The target is an inner membrane protein from Alphaproteobacteria.

Target sequence: MMTQIRNVLEIFGIVFLRFRYLARIWNVWLVGVNMGCLYFIQHVEAQVVLATTLIAVVGQGVIYNRIGFTRLLGITHIMWVPMFVWMGTRLEAIAAQPELATWLAVLLATNIGSMIIDATDVRRYFRGERAPHYAW

Starting minibinder sequence: SIEEVRERIEEYLEEYRELLESGEASDEEIVMRAIEMAINVQMDAIDFVEEEGGTLAELIELLLFFGFNFPDL

Here is the predicted structure of the unmutated complex.
């Protein structure tokens, strides 16, 4: 357990302290939008966002521990796909709540942008760019 | 029930633990199997919240159980 906690802290340290300025701003935005689930936590959609986020952090810890801060870290964002597919079955309930719907629309747009970057990184990882980008 | 979901998570963790103990899997294979397990836990959590009437507190308990019992050291 302590190793998993340390790995998560190291990942966030890299993201918020070692990234270039523009990448850091994007990651602050991404994290902030996803943490909007805490504001909407009474809605089941936000509870699923929280669950997806926490489970994905476990996956990132595994990747970091086994192979370091590599381009493969973004593969955990594939977990947004089942979440958004499920939300597609709830569109009428979501539309009835305008503030929730707005947040989820922003979330979808934000996370799709991140997934495009992640897909590129994962592809490059498997083509051979496997060295860690950052380390402590 | 929360107990049934916890038992399924324990099964996922045991299968993952056996994979690690086998010593035959590459690091990339271990990572991909961990992601597969994470998706299974995610789908069970969604079902728990939507269909089983699970509370937020119970959901958090399940997630903490999964995270604290993850055998990746």
């Amino acid at each position: 357990m302590m190793t998993q906690i340390r790995n998560v802290l190291e990942i966030f340290g890299i993201v918020f302290l070692r990234f270039r300025y523009l990448a850091r701003i994007w990651n602050v935005w991404l994290v902030g939008v996803n943490m909007g689930c805490l504001y909407f936590i009474q809605h089941v959609e936000a509870q699923v966002v929280l669950a997806t986020t926490l489970i994905a952090v476990v996956g990132q810890g595994v990747i970091y521990n086994r192979i370091g801060f590599t381009r493969l870290l973004g593969i955990t964002h594939i977990m947004w796909v089942p979440m958004f597919v499920w939300m597609g079955t709830r569109l009428e309930a979501i539309a009835a709540q305008p503030e929730l719907a707005t947040w989820l629309a922003v979330l979808l747009a934000t996370n799709i942008g991140s997934m495009i970057i992640d897909a590129t990184d994962v592809r490059r990882y498997f083509r051979g760019e496997r060295a860690p980008h950052y380390a402590w | 029930s929360i107990e049934e979901v916890r038992e399924r998570i324990e099964e996922y963790l045991e299968e993952y633990r056996e994979l690690l103990e086998s010593g035959e899997a590459s690091d990339e294979e271990i990572v991909m199997r961990a992601i597969e397990m994470a998706i299974n836990v995610q789908m069970d959590a969604i079902d728990f919240v939507e269909e089983e009437g699970g509370t937020l507190a119970e959901l958090i308990e399940l997630l903490l159980f999964f995270g604290f019992n993850f055998p990746d050291l």

All structures and effects described here come from computation, and none has been checked by experiment.

What do I35->L and L73->I do to the starting binder?

Prediction: The step is neutral. In the binder's second helix, position 35 gives up target T76 for I75, I78 and M79, while I73 at the tail makes a backbone hydrogen bond to target N65. These conservative swaps seem only to rearrange contacts, and the starting design remains the template.

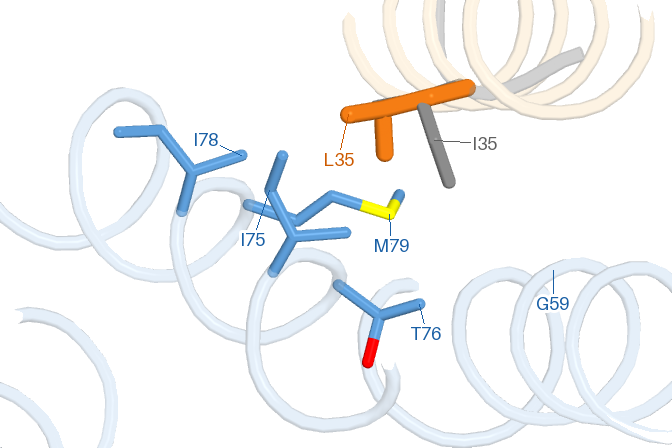
I35->L near target I75, T76, I78 and M79, with the old side chain gray, the new one orange and target residues blue. In every panel, a dashed line is a polar contact in that particular model; the text counts only contacts that most of the models share.

How does the binder respond to V31->I with A38->M?

Prediction: The modelled interaction gets stronger. Both mutations enlarge side chains on the second helix. V31 rests on target I63, whereas I31 also reaches I67 and L72. A38 meets only target M79, but the long, flexible methionine adds I55, G59 and T76. Fuller coverage of this largely nonpolar surface probably explains the gain, though the credit cannot be divided. Both mutations enter the template.

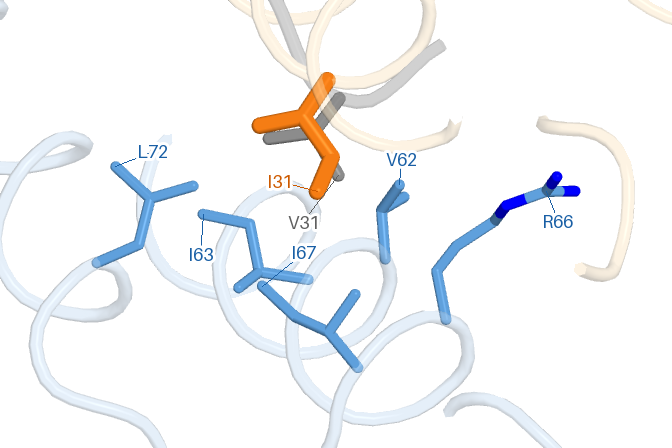
V31->I beside target I63, I67 and L72.

What follows from G67->P and L73->M?

Prediction: The pair is deleterious. Binder P67 gains contact with target V58, but M73 only grazes N65 and R66, where leucine lay against V62 and R66. Proline also lacks the backbone NH that a helix uses, so it may strain the third helix. The template is unchanged.

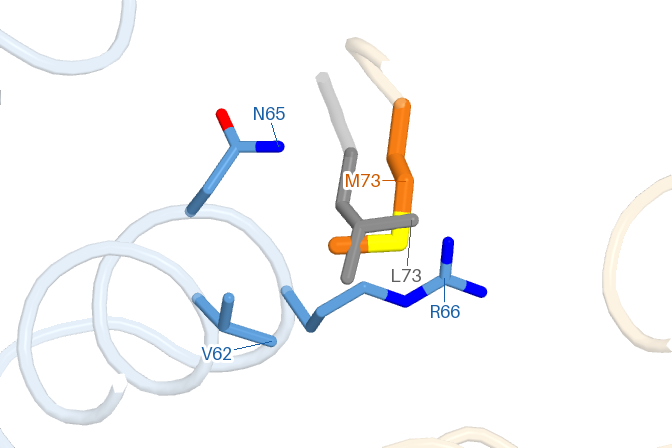
L73->M near target V62, N65 and R66.

What happens with Q42->F and E50->L, both in the second helix?

Prediction: The complex is greatly destabilized. Binder Q42 hydrogen-bonds to target T52 and the backbone of M79, while binder E50 hydrogen-bonds to target W86 and forms a salt bridge with R90. F42 finds nonpolar partners, including target V48, A51 and I55, and L50 still touches W86, but neither side chain can make those polar bonds. The added hydrophobic contact apparently cannot replace them, and the pair is dropped.

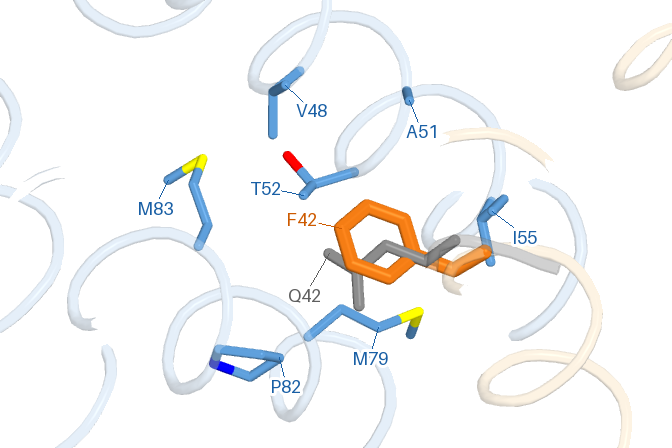
Q42->F among target V48, A51, T52, I55 and M79.

Do F66->H and L73->A make a difference?

Prediction: The modelled interaction stays about the same. Binder F66 only brushes target I55, and histidine finds no lasting partner. A73 loses leucine's contacts with target V62 and R66, suggesting that the tail contributes little. Binder E50 also loses its salt bridge, so that bond alone may be dispensable. The template stays.

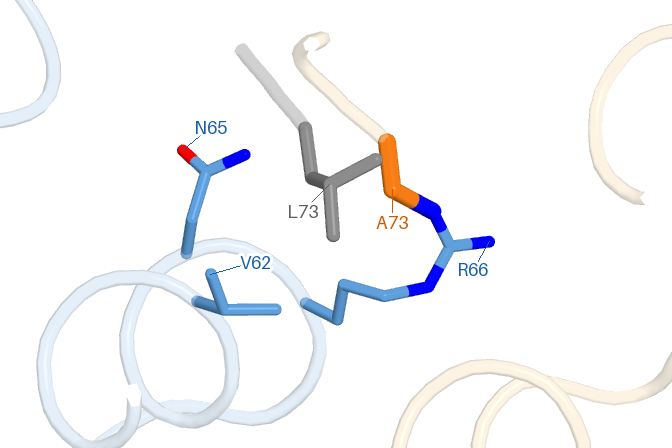
L73->A near target V62, N65 and R66.

What is the effect of M32->F together with P71->Y?

Prediction: This step stabilizes the complex. Binder position 32 switches from target I75 to F126, an aromatic partner. At the end of the third helix, P71 hardly reaches target Q4, whereas Y71 lies against M1, Q4, I5, V58 and V62. Its backbone hydrogen-bonds to that of M1, and its hydroxyl to the backbone of V58. Binder F70 and D72 lose hydrogen bonds to target Q4, but the tyrosine plausibly more than repays them, although its effect is not separated from that of F32. Both join the template.

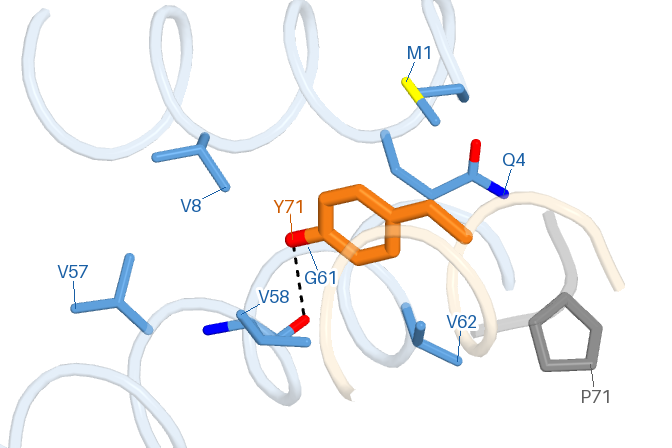
P71->Y near target M1, Q4, V58 and V62, with the old binder laid onto the new pose.

How do I39->F and D72->S fare?

Prediction: Their combined effect is neutral. In the second helix, F39 settles against target I78, M79 and P82, which isoleucine only skims. Binder position 72 remains at the fringe of target M1. More contact brings no net gain here, and neither mutation is kept.

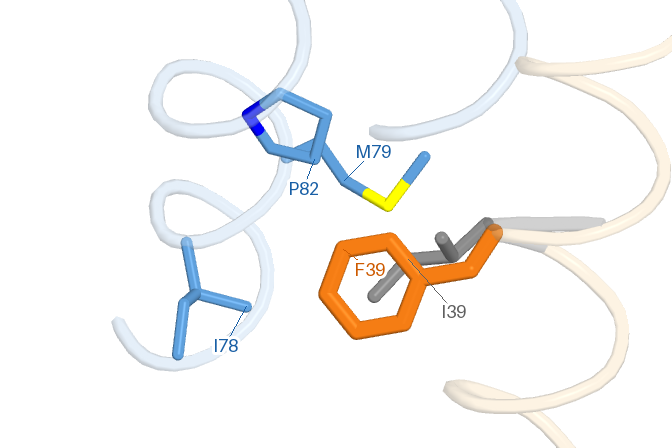
I39->F beside target I78, M79 and P82.

What comes of Y16->F and F70->D?

Prediction: The modelled interaction gets weaker. Position 16, in the binder's first helix, is marginal to target V62 with either ring. F70, however, covers target V58 and V62, and the short, charged aspartate abandons both. Neighboring Y71 also loses its hold on target M1 and I5. Uncovering the valines is the likelier cause, and the template stands.

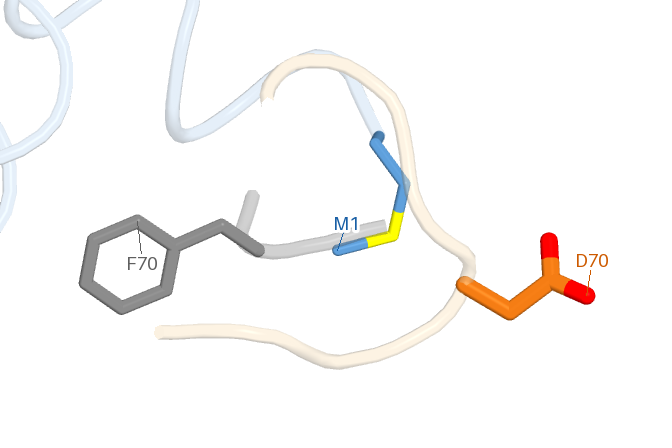
F70->D near target M1, with the old binder laid onto the new pose.

What if I39->F is paired with L20->I?

Prediction: The combination is deleterious. Binder F39 again meets target I78, M79 and P82, and I20 makes only a glancing contact with target R66. Binder Y71, meanwhile, loses its hydrogen bonds to target M1 and V58. Since F39 is tolerated alongside S72, suspicion falls on I20, whose branching near the backbone may unsettle the first helix. Neither is retained.

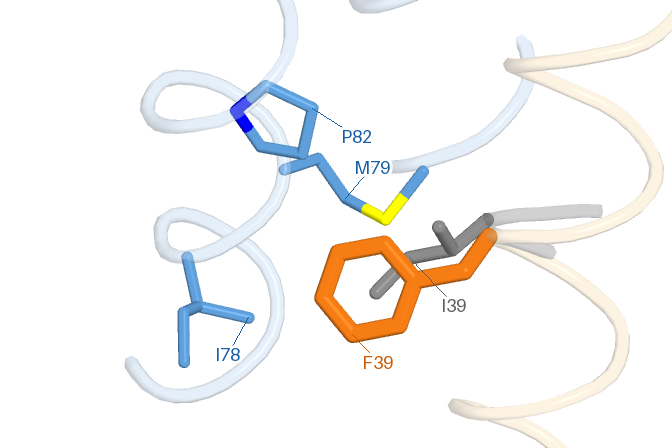
I39->F with target I78, M79 and P82.

How does the complex take I31->T and L63->Y?

Prediction: It is strongly destabilized, and the binder adopts another pose. The smaller, polar T31 lets go of target I63, I67 and L72. Binder L63 sits against target A51 and I55, but the bulkier tyrosine ends up at I75, I78 and M79. A lost hydrophobic anchor, crowding or both could drive the shift. The template is kept.

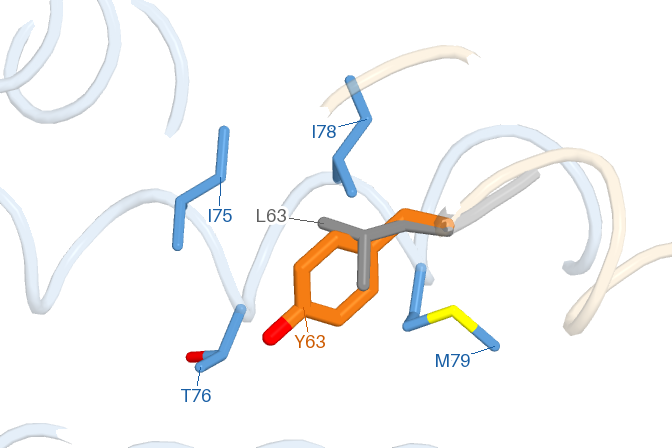
L63->Y near target I75, I78 and M79, with the old binder laid onto the new pose.

What do F32->Y and M38->I bring?

Prediction: The modelled interaction becomes much weaker. With its added hydroxyl, binder Y32 no longer holds target F126, and binder E28 loses its hydrogen bond to target Y125. I38 keeps target I55 and M79 but not G59 and T76, suggesting that methionine's reach matters. Both mutations are discarded.

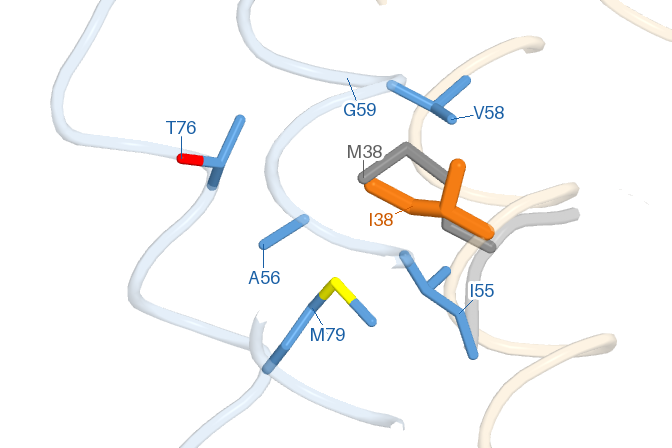
M38->I among target I55, G59, T76 and M79.

What is the result of L59->F and D72->K in the third helix?

Prediction: The step is highly deleterious, and the binder cannot be placed reliably. In the template, L59 fits against target Q47 and A51, where a ring may be too large. D72 has little contact with the target, though reversing its charge could matter. The cause remains uncertain, and the template is unchanged.

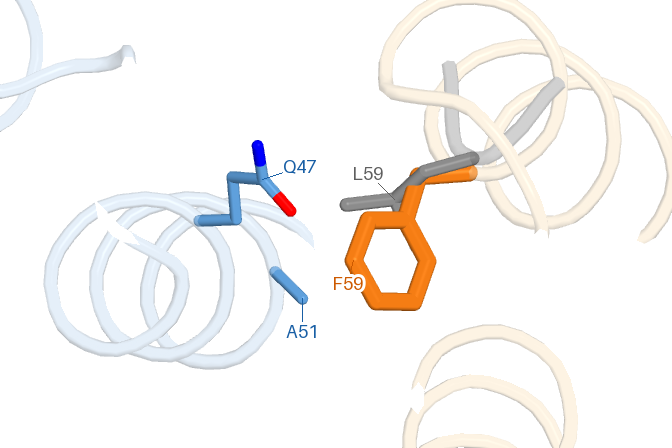
L59->F near target Q47 and A51.

What happens when E50->L comes with G67->Q?

Prediction: The complex is markedly destabilized. Binder L50 touches target V44 and W86 but forfeits both the hydrogen bond to W86 and the salt bridge to R90. Binder Q67 gains target V58, while Y71 loses its hydrogen bond to that residue and its contact with V62. This second setback with L50 points to a preference for glutamate, although Q67 may contribute. Neither is adopted.

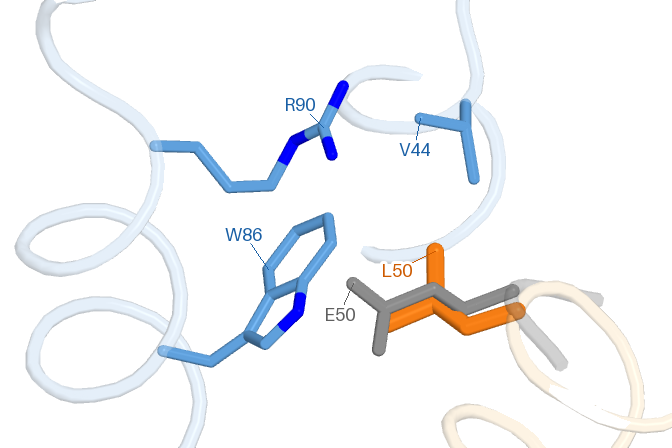
E50->L beside target V44, W86 and R90.

How do L56->F and Y71->R affect the interface?

Prediction: The modelled interaction weakens. Binder F56 keeps target I41 and Q47 and adds L50. R71, however, holds none of the tyrosine's contacts, and binder F68 slips off target M1. A flexible, charged side chain seems a poor substitute for a ring on this mostly nonpolar patch. The template stays.

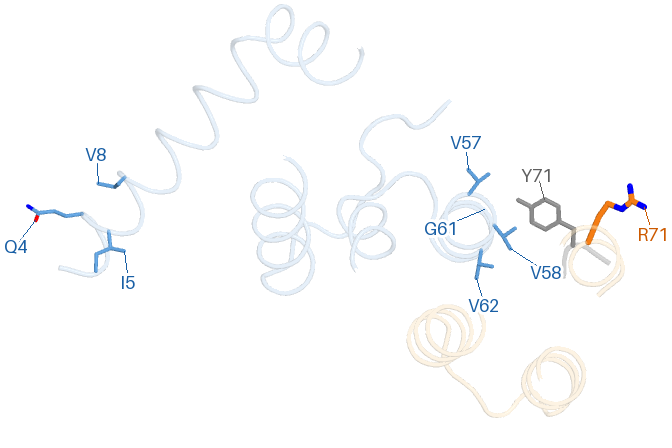
Y71->R near target Q4, I5, V58 and V62.

What about M38->F with E50->I?

Prediction: The pair severely destabilizes the complex, leaving no dependable binding arrangement. A rigid ring may not fit where binder M38 threads among target I55, G59, T76 and M79, and isoleucine cannot make the polar bonds of binder E50. Either could be responsible, and both are dropped.

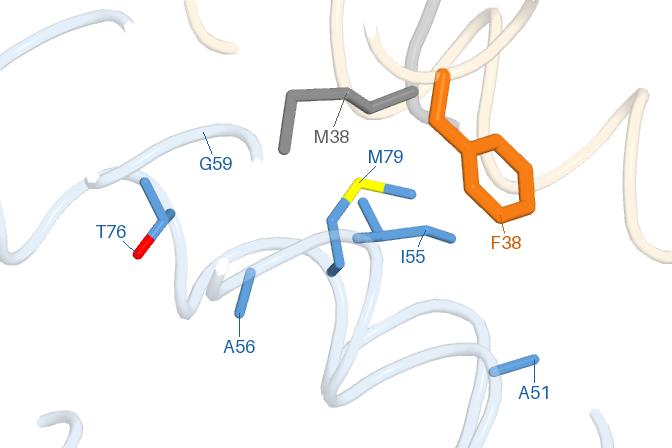
M38->F among target I55, G59, T76 and M79.

What do the charge changes D27->I and E50->R do?

Prediction: They are strongly deleterious, and the binder's placement becomes uncertain. In the template, these acids near opposite ends of the second helix pair with target R66 and R90, respectively. Isoleucine removes one attraction, and arginine probably turns the other into repulsion. The template keeps both acids.

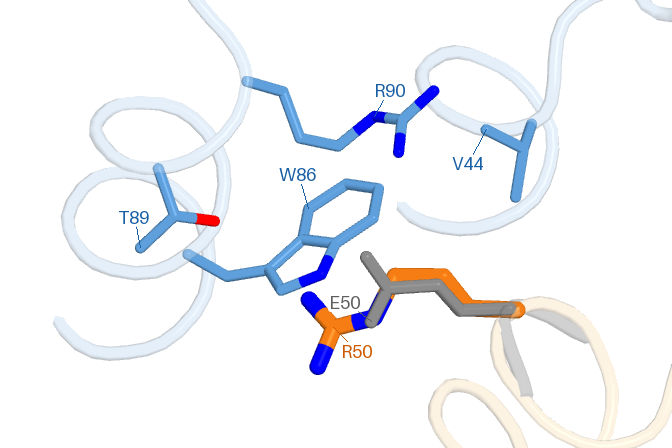
E50->R near target W86 and R90, with the variant laid onto the earlier design's pose.

How does Q42->F behave alongside I35->V?

Prediction: The modelled interaction is far weaker. Binder V35 still touches target I75. F42 lies against target V48, M79, P82 and M83 but lacks glutamine's hydrogen bonds to T52 and M79. Binder V41, V49 and E50 also lose contacts, as though the ring displaces this stretch of helix. F42 is the likelier culprit, and the step is not kept.

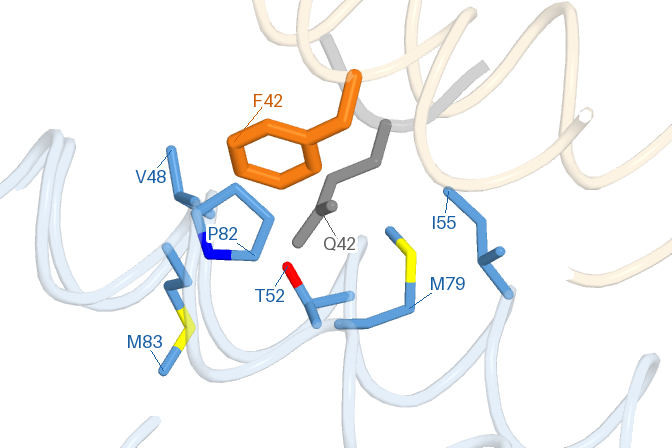
Q42->F among target V48, M79, P82 and M83.

What results from Q42->Y and I46->M?

Prediction: The step is very deleterious, with no trustworthy model of the bound state. Tyrosine can hydrogen-bond, but is probably too bulky to do so where binder Q42 does. Methionine may also disturb the fit of binder position 46 against target V48 and W86. The template is unchanged.

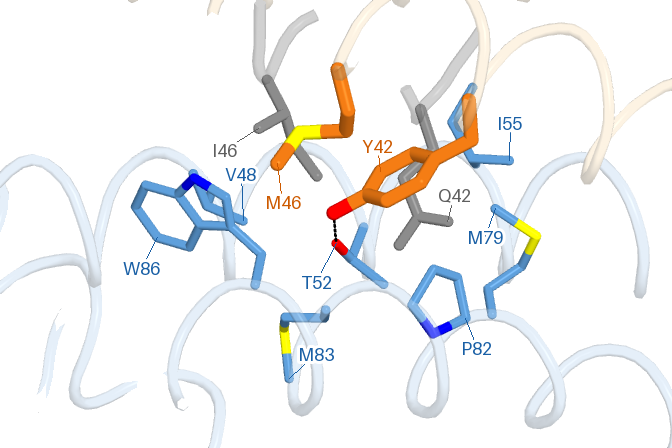
Q42->Y and I46->M near target V48, T52, M79 and W86.

The best design carries V31->I, M32->F, A38->M and P71->Y. Its interface is modelled with confidence, and its predicted interaction is far stronger than that of the starting binder.

Final sequence: SIEEVRERIEEYLEEYRELLESGEASDEEIIFRAIEMMINVQMDAIDFVEEEGGTLAELIELLLFFGFNFYDL

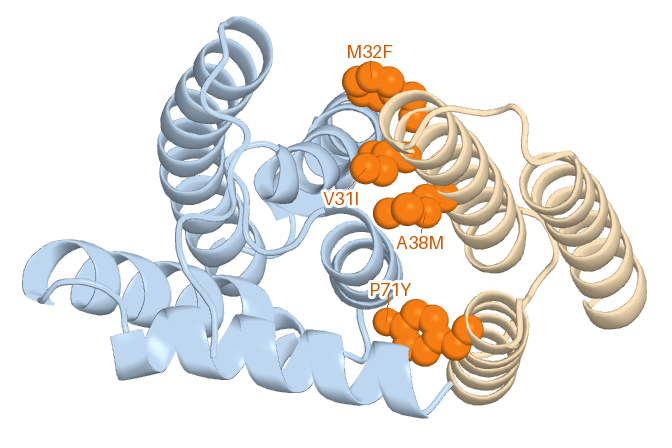
The whole final complex, with the target pale blue, the binder pale orange and side chains that differ from the start as orange spheres.

What does this target want from a binder?

The predictions favor a broad hydrophobic face on the second and third helices, though mutations tested in pairs leave each residue's share an inference. Binder position 31 suits isoleucine against target I63, I67 and L72, and position 38 suits flexible methionine between target I55 and M79. Aromatic rings suit binder position 32, facing target F126, and positions 70 and 71, facing target V58 and V62, with tyrosine at 71 adding hydrogen bonds. Leucine appears the safer size at binder positions 59 and 63, beside target A51.

The predictions also favor keeping polar anchors: binder Q42 for target T52 and the M79 backbone, binder E50 for target W86 and R90, and, less certainly, binder D27 for target R66. They argue against rings at binder position 42, nonpolar or positive residues at 50, polar or charged replacements at 31, 70 and 71, and probably proline at 67. Extra contact alone is not enough, and new bulk is favored where it covers nonpolar surface while leaving these anchors in place.